# Mutating an antibody against a phage tail collar domain protein

The target is a phage tail collar domain protein from Eubacteriales: MDIEYYIGGIVLFPYNFAPAGWAPCQGQILQISQYQALFALIGATYGGDGRTTFALPNLKGASPLPDMGYYIATIGIFPTRP

The starting binder is an antibody Fv with heavy and light variable domains: VH: QVQLQESGPGLVKPSETLSLTCTVSGGSITGGVYLWGWIRQPPGKGLEWIGSILRAGSAYYNPSLKSRVTISVDTSKNQFSLKMNSMTAADTAVYYCARGEFEYDYSTYTLNSAYFAYWGQGTLVTVSS VL: QSALTQPPSVSGAPGQRVAISCTGSSANIGKYNSVHWYQQLPRTAPKLLIYGNSKRASGVPDRFSGSQSGTSASLVITGLQPEDEADYFCQSAESNFLDHVFGTGTKVTVL

Predicted starting complex, target first:
């Protein structure tokens, strides 16, 4: 089964590493030029200058269990219309 | 079908501030990933992009106008707005609001630049004393 | 900020082919490789015609086609019809994928 995720979807994973196409939600600064679709979805809501950079949500420590973390999809299905 | 309608004064005195509102109907500003833009056209002349805003509030402006332009969004009213300070006769134009749409390239995982698929009918703003 | 350069006017008889050039730079068309085209009939708002260089908007006849190469783009109308008499504008991103620039505009006259 091919599993397709919407870009910007946040999932709780039991990983201690980011799978390909995912980033841990730890408030890190990203370059807009490298993550254009994600930026179009979330903007600079969580930080960054909104011109060249933006930030991911910071959900470090929000996990209900040790060894689990929140990850955001950086590639995937782009939501085009309702 | 989504529809956009500009509203605001048709006459503005020199040095005063223009305020225009675009009301969106048949769709929601938060219902998709769109670029909400303002474009103007002086009589008998071409189109000039003024600026655009994403639903999350990040705005981008034409560098030649940036110092006097503010674009904002009010999702509760389903509207976005243009404020332009220090108006002069050169700012006399038809002002359009428009919805930009993105094309995602799944082969390269890149987002292509927006194209303005839906336009308001335009409103003439004349700057005169 | 610079505009994209288009010829001020082109003309053709019904049934003929006309081409409209859109000349940009490495800061816009050459960087983003995605040019859009708009048709503006007299006293109306612009209407999307071509997006992503060559894709026709819904309802646009296949006699309209677009292409992009290097820092330039082209709109071609084959089988020119009287209703094609309008102004045509190209558009690209410039410096930033969210900053935009329009072409100077081309009036198409049907003889």
């Amino acid at each position: 089964m091919d599993i397709e995720y919407y870009i910007g979807g946040i999932v709780l994973f039991p990983y201690n590493f980011a799978p390909a196409g995912w980033a841990p939600c730890q408030g890190q600064i990203l370059q807009i030029s490298q993550y254009q679709a994600l930026f179009a979805l979330i903007g600079a809501t969580y930080g960054g200058d909104g011109r060249t950079t933006f930030a991911l949500p910071n959900l470090k420590g929000a996990s209900p269990l040790p060894d689990m973390g929140y990850y955001i999809a950086t590639i995937g299905i782009f939501p085009t219309r309702p | 079908q989504v529809q956009l309608q500009e509203s605001g004064p048709g006459l503005v005195k020199p040095s005063e501030t223009l305020s225009l509102t675009c009301t969106v109907s048949g769709g929601s500003i938060t219902g998709g990933v769109y670029l909400w833009g303002w474009i103007r056209q002086p009589p008998g002349k071409g189109l000039e992009w003024i600026g655009s805003i994403l639903r999350a509030g990040s705005a981008y402006y034409n560098p030649s106008l940036k110092s006097r332009v503010t674009i904002s969004v009010d999702t509760s009213k389903n509207q976005f707005s243009l404020k332009m300070n220090s108006m002069t006769a050169a700012d006399t134009a038809v002002y359009y609001c428009a919805r930009g749409e993105f094309e995602y390239d799944y082969s390269t995982y890149t987002l292509n630049s927006a194209y303005f698929a839906y336009w308001g009918q335009g409103t003439l703003v004349t700057v005169s004393s | 900020q610079s505009a994209l350069t288009q010829p001020p006017s082109v003309s053709g008889a019904p049934g003929q082919r006309v081409a409209i050039s859109c000349t940009g730079s490495s800061a816009n068309i050459g960087k983003y490789n995605s040019v859009h085209w708009y048709q503006q009939l007299p006293r109306t708002a612009p209407k999307l015609l071509i997006y992503g260089n060559s894709k026709r908007a819904s309802g646009v006849p296949d006699r309209f086609s677009g292409s992009q190469s290097g820092t330039s783009a082209s709109l071609v109308i084959t089988g020119l019809q009287p209703e094609d008499e309008a102004d045509y504008f190209c558009q690209s991103a410039e410096s930033n994928f969210l900053d935009h620039v329009f072409g100077t505009g081309t009036k198409v006259t049907v003889l």

The site includes a helical stretch of the target, bearing Gln36, Ala37, Phe39, Ala40 and Leu41, and loops bearing Arg51, Ile75 and Phe78. Initially, CDR-H3 reaches Gln36, Ala37 and the Phe78 loop, while CDR-H2 and CDR-L3 share Phe39.

Binder residues are always marked heavy or light, and unmarked residues belong to the target. Numbering is sequential along each chain. Every structure and binding outcome here is a computational prediction, not a measurement. Each mutant is made from, and compared with, the best design so far, called the working design.

1. What happens if we change heavy valine 33 to tryptophan, heavy threonine 110 to glycine and light phenylalanine 97 to arginine? Predicted binding is much weaker, and no reliable pose emerges. Heavy Val33 ordinarily sits against Ala40, Leu41 and Phe78, light Phe97 meets Ile32 and Gln36, and heavy Thr110 grazes Gln36. Crowding, lost aromatic packing or a looser loop could each contribute.

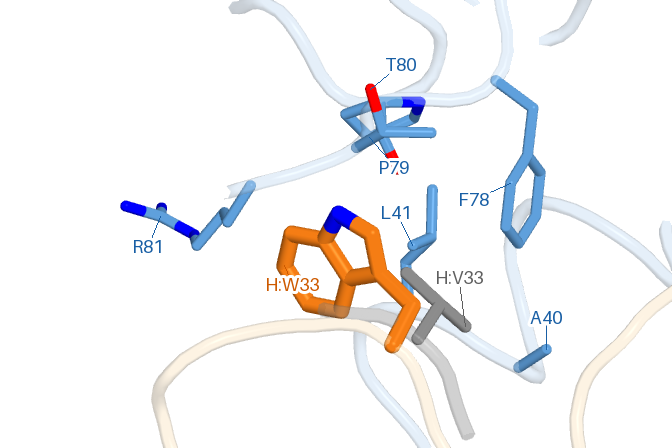
Heavy valine 33 to tryptophan near Ala40, Leu41 and Phe78, with the old side chain gray, the new one orange and target residues blue. Each close-up shows one of several predicted models, with close polar atoms joined by dashes; only those that persist from model to model count as bonds in the text.

2. How does heavy tyrosine 109 to leucine, in CDR-H3, fare? Predicted binding is essentially unchanged, so the tyrosine stays. Its ring rests on Ile75, which the smaller leucine hardly reaches. A new hydrogen bond from heavy Ser58 to the Ala44 backbone may offset that loss.

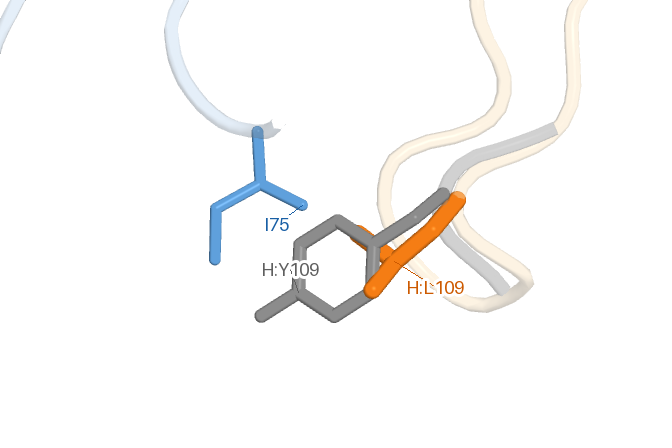
Heavy tyrosine 109 to leucine beside Ile75.

3. What about heavy serine 58 to glycine, heavy tyrosine 60 to phenylalanine and light leucine 98 to lysine? The modelled interface deteriorates sharply, leaving the pose uncertain. Heavy Ser58 has little contact to lose, but heavy Tyr60 hydrogen-bonds to the Gly50 backbone and joins light Leu98 against Phe39. Removing the tyrosine hydroxyl and placing a charge beside Phe39 are both plausible costs.

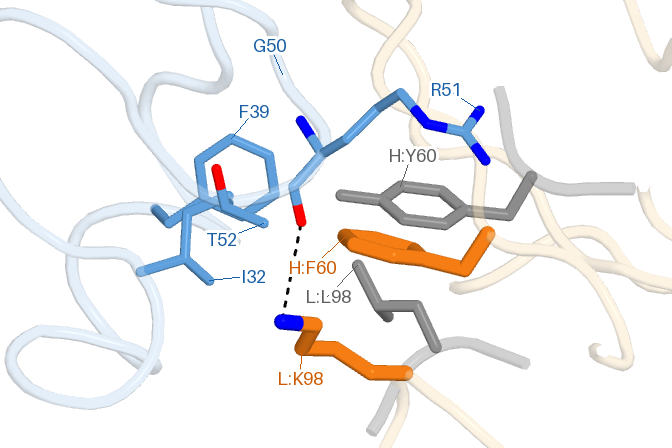
Heavy tyrosine 60 to phenylalanine and light leucine 98 to lysine near Phe39, Gly50 and Arg51.

4. What follows from heavy tyrosine 34 to isoleucine with heavy tyrosine 104 to glycine? Predicted affinity decreases greatly, and the mutant cannot be placed with confidence. Heavy Tyr34 only brushes the target's C-terminus, whereas heavy Tyr104 lies against Ile7, Ala37 and Phe78. Losing the latter ring seems the likelier cause, though the pairing cannot prove it.

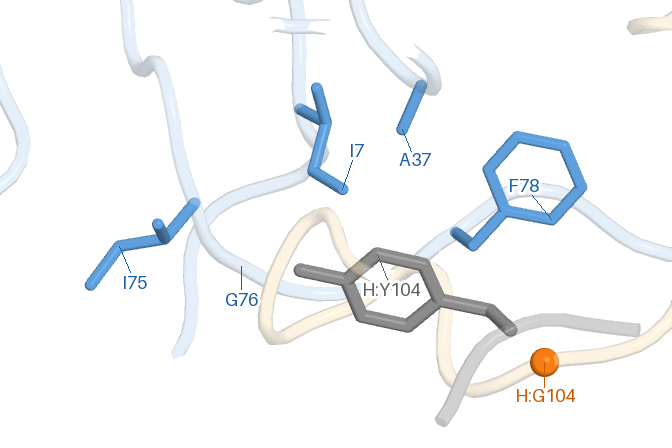
Heavy tyrosine 104 to glycine, laid onto the earlier design's pose, near Ile7, Ala37 and Phe78.

5. What does heavy serine 58 to aspartate do in CDR-H2? Predicted binding is improved, and this becomes the working design. Serine only skims Phe39, Gly43 and Ala44, while aspartate settles against all three and hydrogen-bonds to the Ala44 backbone. A carboxylate is a good partner for an exposed backbone amide, which may explain the gain.

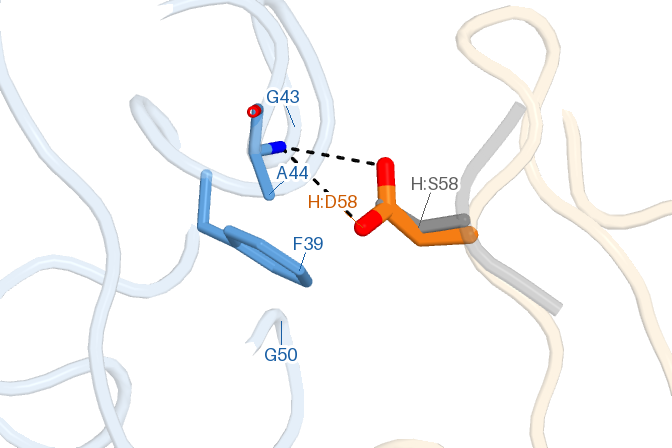
Heavy serine 58 to aspartate beside Phe39, Gly43 and Ala44.

6. How do heavy arginine 55 to tyrosine, heavy aspartate 58 to isoleucine and heavy threonine 110 to leucine combine? Predicted binding is reduced. Heavy positions 55 and 110 remain marginal contacts. Heavy Ile58 leans on Gly50, giving up the aspartate's packing and its bond to Ala44, the most visible candidate for the decline.

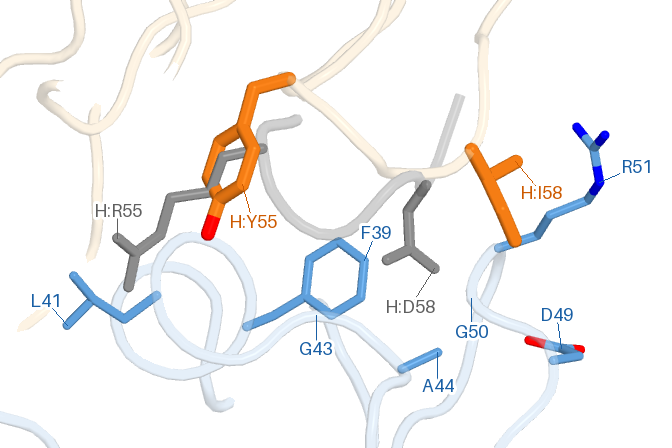
Heavy aspartate 58 to isoleucine and heavy arginine 55 to tyrosine near Leu41, Ala44 and Gly50.

7. What if heavy tyrosine 104 to phenylalanine accompanies heavy tyrosine 109 to isoleucine? Predicted affinity decreases. Between them, the tyrosines cover Ile7, Ala37, Ile75 and Phe78. Both replacements are hydrophobic, but without a dependable pose the contacts cannot explain the loss.

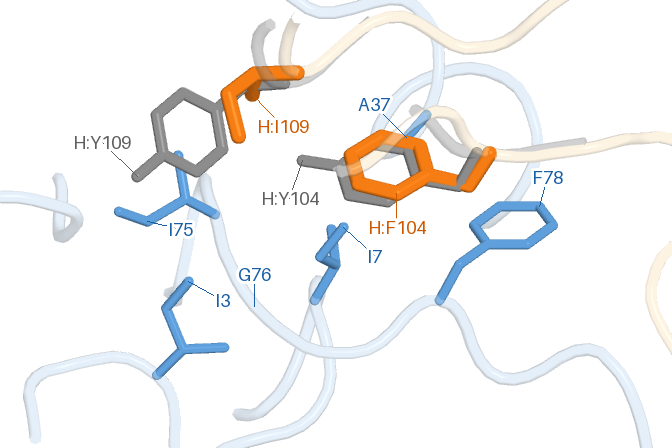
Heavy tyrosine 104 to phenylalanine and heavy tyrosine 109 to isoleucine near Ile7, Ile75 and Phe78.

8. And heavy tyrosine 104 to phenylalanine with heavy leucine 54 to methionine and heavy leucine 111 to isoleucine? Predicted binding stays about level, and the mutations are not kept. Heavy Phe104 preserves the tyrosine's packing, suggesting that the hydroxyl is dispensable here. Heavy Ile111 holds Gln36 but loses Ala37 and Phe78. Gains may compensate: heavy Met54 adds Ala40 to its Phe39 contact, and heavy Tyr109 bonds to the Gly76 backbone.

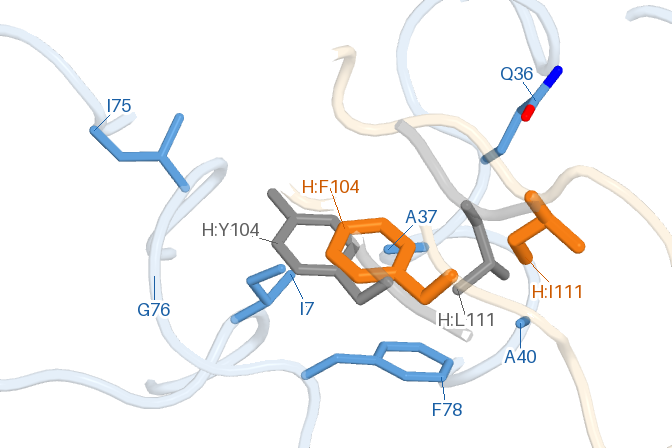
Heavy tyrosine 104 to phenylalanine and heavy leucine 111 to isoleucine near Gln36, Ala37 and Phe78.

9. Where do heavy phenylalanine 102 to valine and heavy tyrosine 104 to lysine lead? Predicted binding is far weaker, with no trustworthy pose. Both original CDR-H3 rings touch Phe78, so shrinking one and replacing the other with a charged chain probably strips away hydrophobic cover.

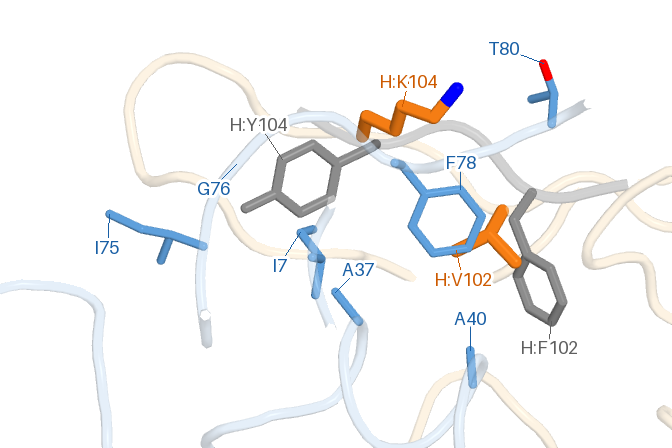
Heavy phenylalanine 102 to valine and heavy tyrosine 104 to lysine near Ala37, Ala40 and Phe78.

10. What is the effect of heavy leucine 111 to phenylalanine? The modelled interface deteriorates, and its geometry becomes uncertain. Leucine fits among Gln36, Ala37 and Phe78 while its backbone hydrogen-bonds to Gln36. A rigid ring may be too large for that space.

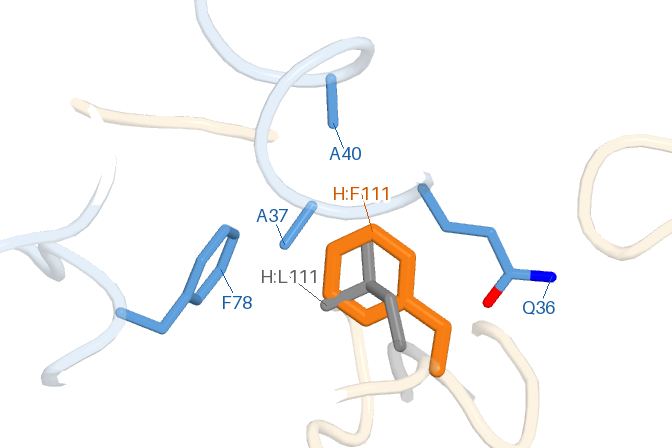
Heavy leucine 111 to phenylalanine among Gln36, Ala37 and Phe78.

11. How does heavy arginine 55 to tyrosine behave alone? Predicted affinity is about the same, so arginine stays. Tyrosine turns a glancing contact with Leu41 into packing and a bond to its backbone, yet these bring no evident benefit. The loss in mutant 6 therefore probably involves its other mutations.

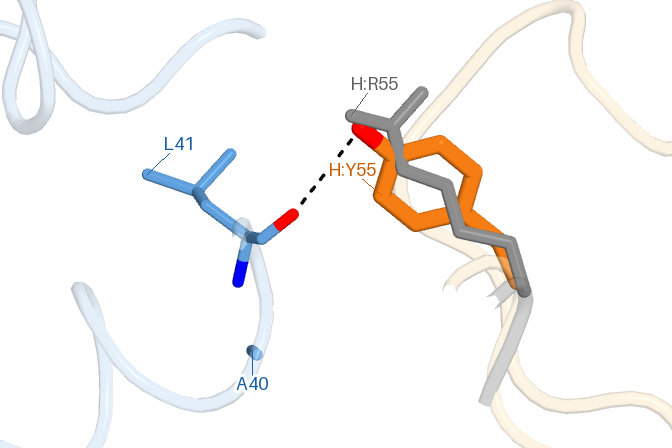
Heavy arginine 55 to tyrosine beside Ala40 and Leu41.

12. What comes of heavy alanine 59 to tyrosine with light leucine 98 to histidine? Predicted binding is weaker. Heavy Ala59 grazes Arg51, whereas the tyrosine finds no lasting partner, and heavy Asp58 loses Phe39. Yet light His98 keeps Phe39, meets Arg51 and bonds to its backbone, and light Asp99 gains a salt bridge to Arg51. These contacts do not readily explain the result.

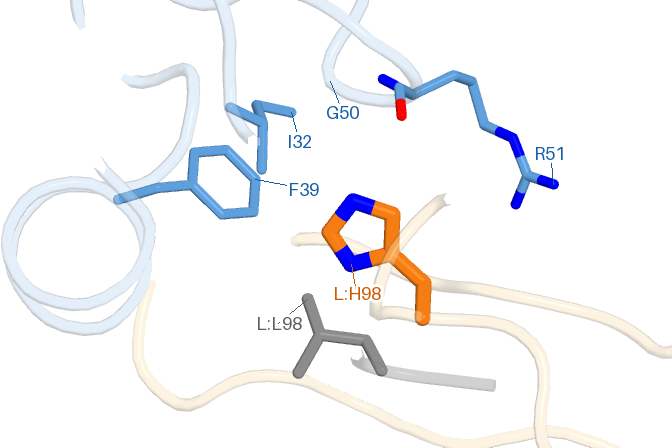
Light leucine 98 to histidine near Phe39 and Arg51.

13. What happens with heavy tyrosine 106 to arginine and light leucine 98 to arginine? Predicted binding is reduced, and the pose is unresolved. Heavy Tyr106 normally touches Ile77 and bonds to the Phe78 backbone, while light Leu98 rests on Phe39. Positive charge may suit these hydrophobic neighbors poorly, especially with Arg51 nearby.

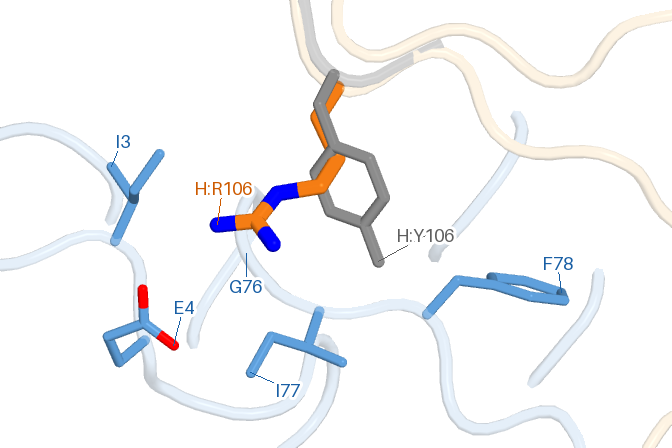
Heavy tyrosine 106 to arginine near Ile77 and Phe78.

14. How does heavy phenylalanine 102 to methionine compare? Predicted affinity decreases. The ring presses against Phe78, but methionine only skims it and Ala40. Heavy Asp58 also loses Phe39, and a new bond from heavy Arg55 to the Ala40 backbone apparently cannot compensate. Ring shape seems to matter beyond hydrophobicity.

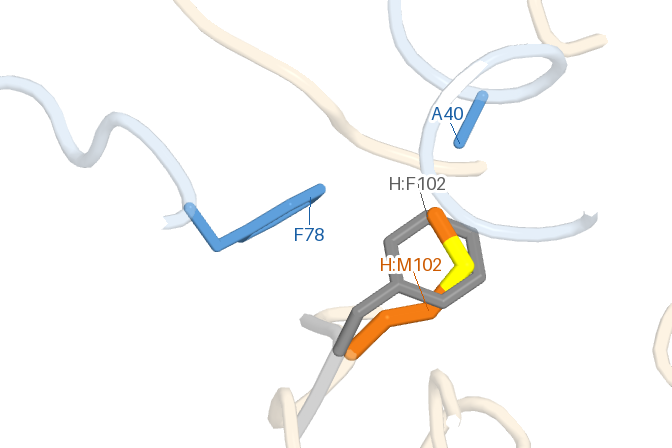
Heavy phenylalanine 102 to methionine beside Ala40 and Phe78.

15. What about heavy tyrosine 106 to glycine, light asparagine 33 to aspartate and light asparagine 96 to phenylalanine? The modelled interface improves, and all three enter the working design. Light Asn96 has no stable contact at this stage, whereas light Phe96 lies against Ile32 and Arg51, both reasonable partners for a ring. Heavy Gly106 gives up Ile77 and Phe78, and light position 33 has no steady partner either way. Elsewhere, heavy Val33, heavy Arg55 and heavy Ala56 gain packing with Pro79, Leu41 and Ile42, respectively. The new ring may contribute, but no mutation is isolated.

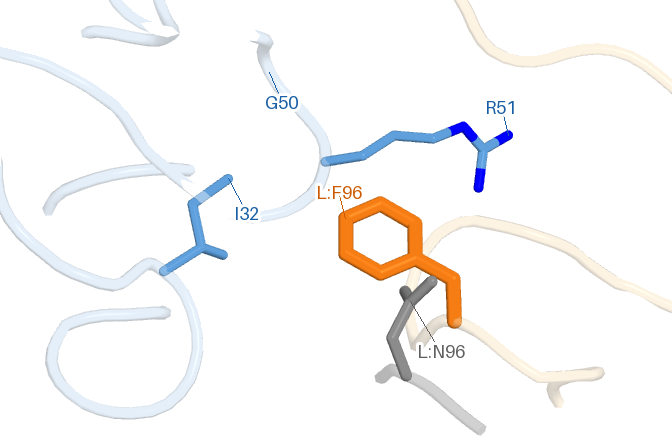
Light asparagine 96 to phenylalanine near Ile32, Gly50 and Arg51.

16. What do light aspartate 99 to glutamate and light histidine 100 to alanine do in CDR-L3? Predicted binding is stronger, and both are kept. Either acid forms a salt bridge with Arg51, and neither residue at light position 100 steadily touches the target. Farther away, heavy Gly31 gains a backbone bond with Arg81 and heavy Tyr109 meets Tyr35, while some packing is lost, including that of heavy Tyr104 with Ile7. The antibody may sit a little differently, but the local contacts leave the gain unexplained.

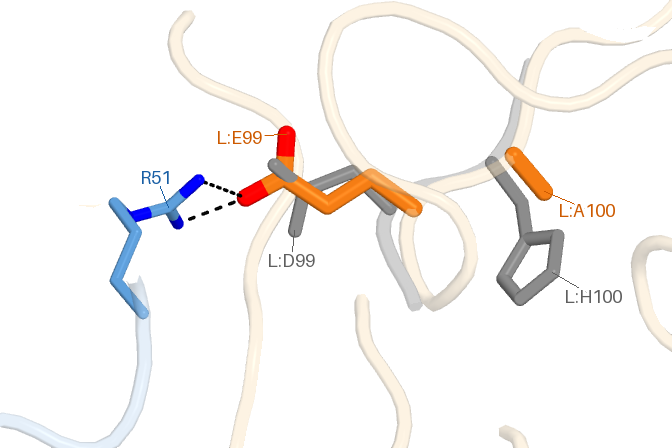
Light aspartate 99 to glutamate and light histidine 100 to alanine, shown with Arg51.

The best design overall combines mutants 5, 15 and 16. Its predicted binding is much stronger than that of the starting antibody, and its interface is modelled with confidence.

Its sequence is: VH: QVQLQESGPGLVKPSETLSLTCTVSGGSITGGVYLWGWIRQPPGKGLEWIGSILRAGDAYYNPSLKSRVTISVDTSKNQFSLKMNSMTAADTAVYYCARGEFEYDGSTYTLNSAYFAYWGQGTLVTVSS VL: QSALTQPPSVSGAPGQRVAISCTGSSANIGKYDSVHWYQQLPRTAPKLLIYGNSKRASGVPDRFSGSQSGTSASLVITGLQPEDEADYFCQSAESFFLEAVFGTGTKVTVL

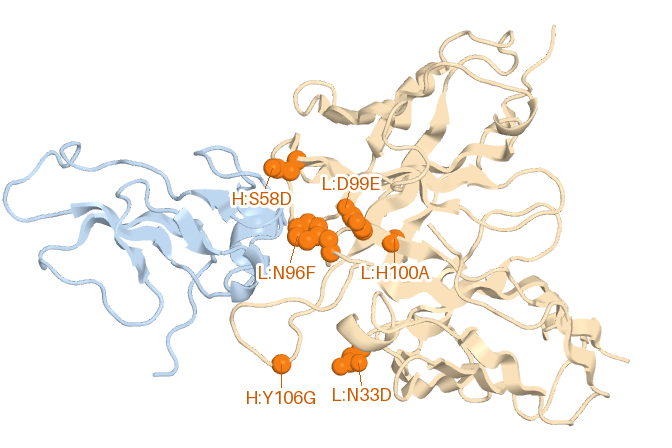
The final complex, with the target pale blue, the binder pale orange and side chains that differ from the start as orange spheres.

What, then, does this target want? Around Ala37, Ala40 and Phe78, the predictions favor fitted hydrophobic side chains: rings at heavy 102 and 104, leucine at heavy 111 and probably a small residue such as valine at heavy 33. At Phe39, the favored design retains heavy Leu54, heavy Tyr60 and light Leu98, with aspartate at heavy 58 bonding to the neighboring Ala44 backbone. Near Arg51 it places a ring at light 96 and glutamate at light 99, although both come from combined mutations.

The predictions disfavor a ring at heavy 111 and methionine at heavy 102. Less certainly, they argue against removing the ring at heavy 104, placing a hydrophobic residue at heavy 58 or adding positive charge at light 98.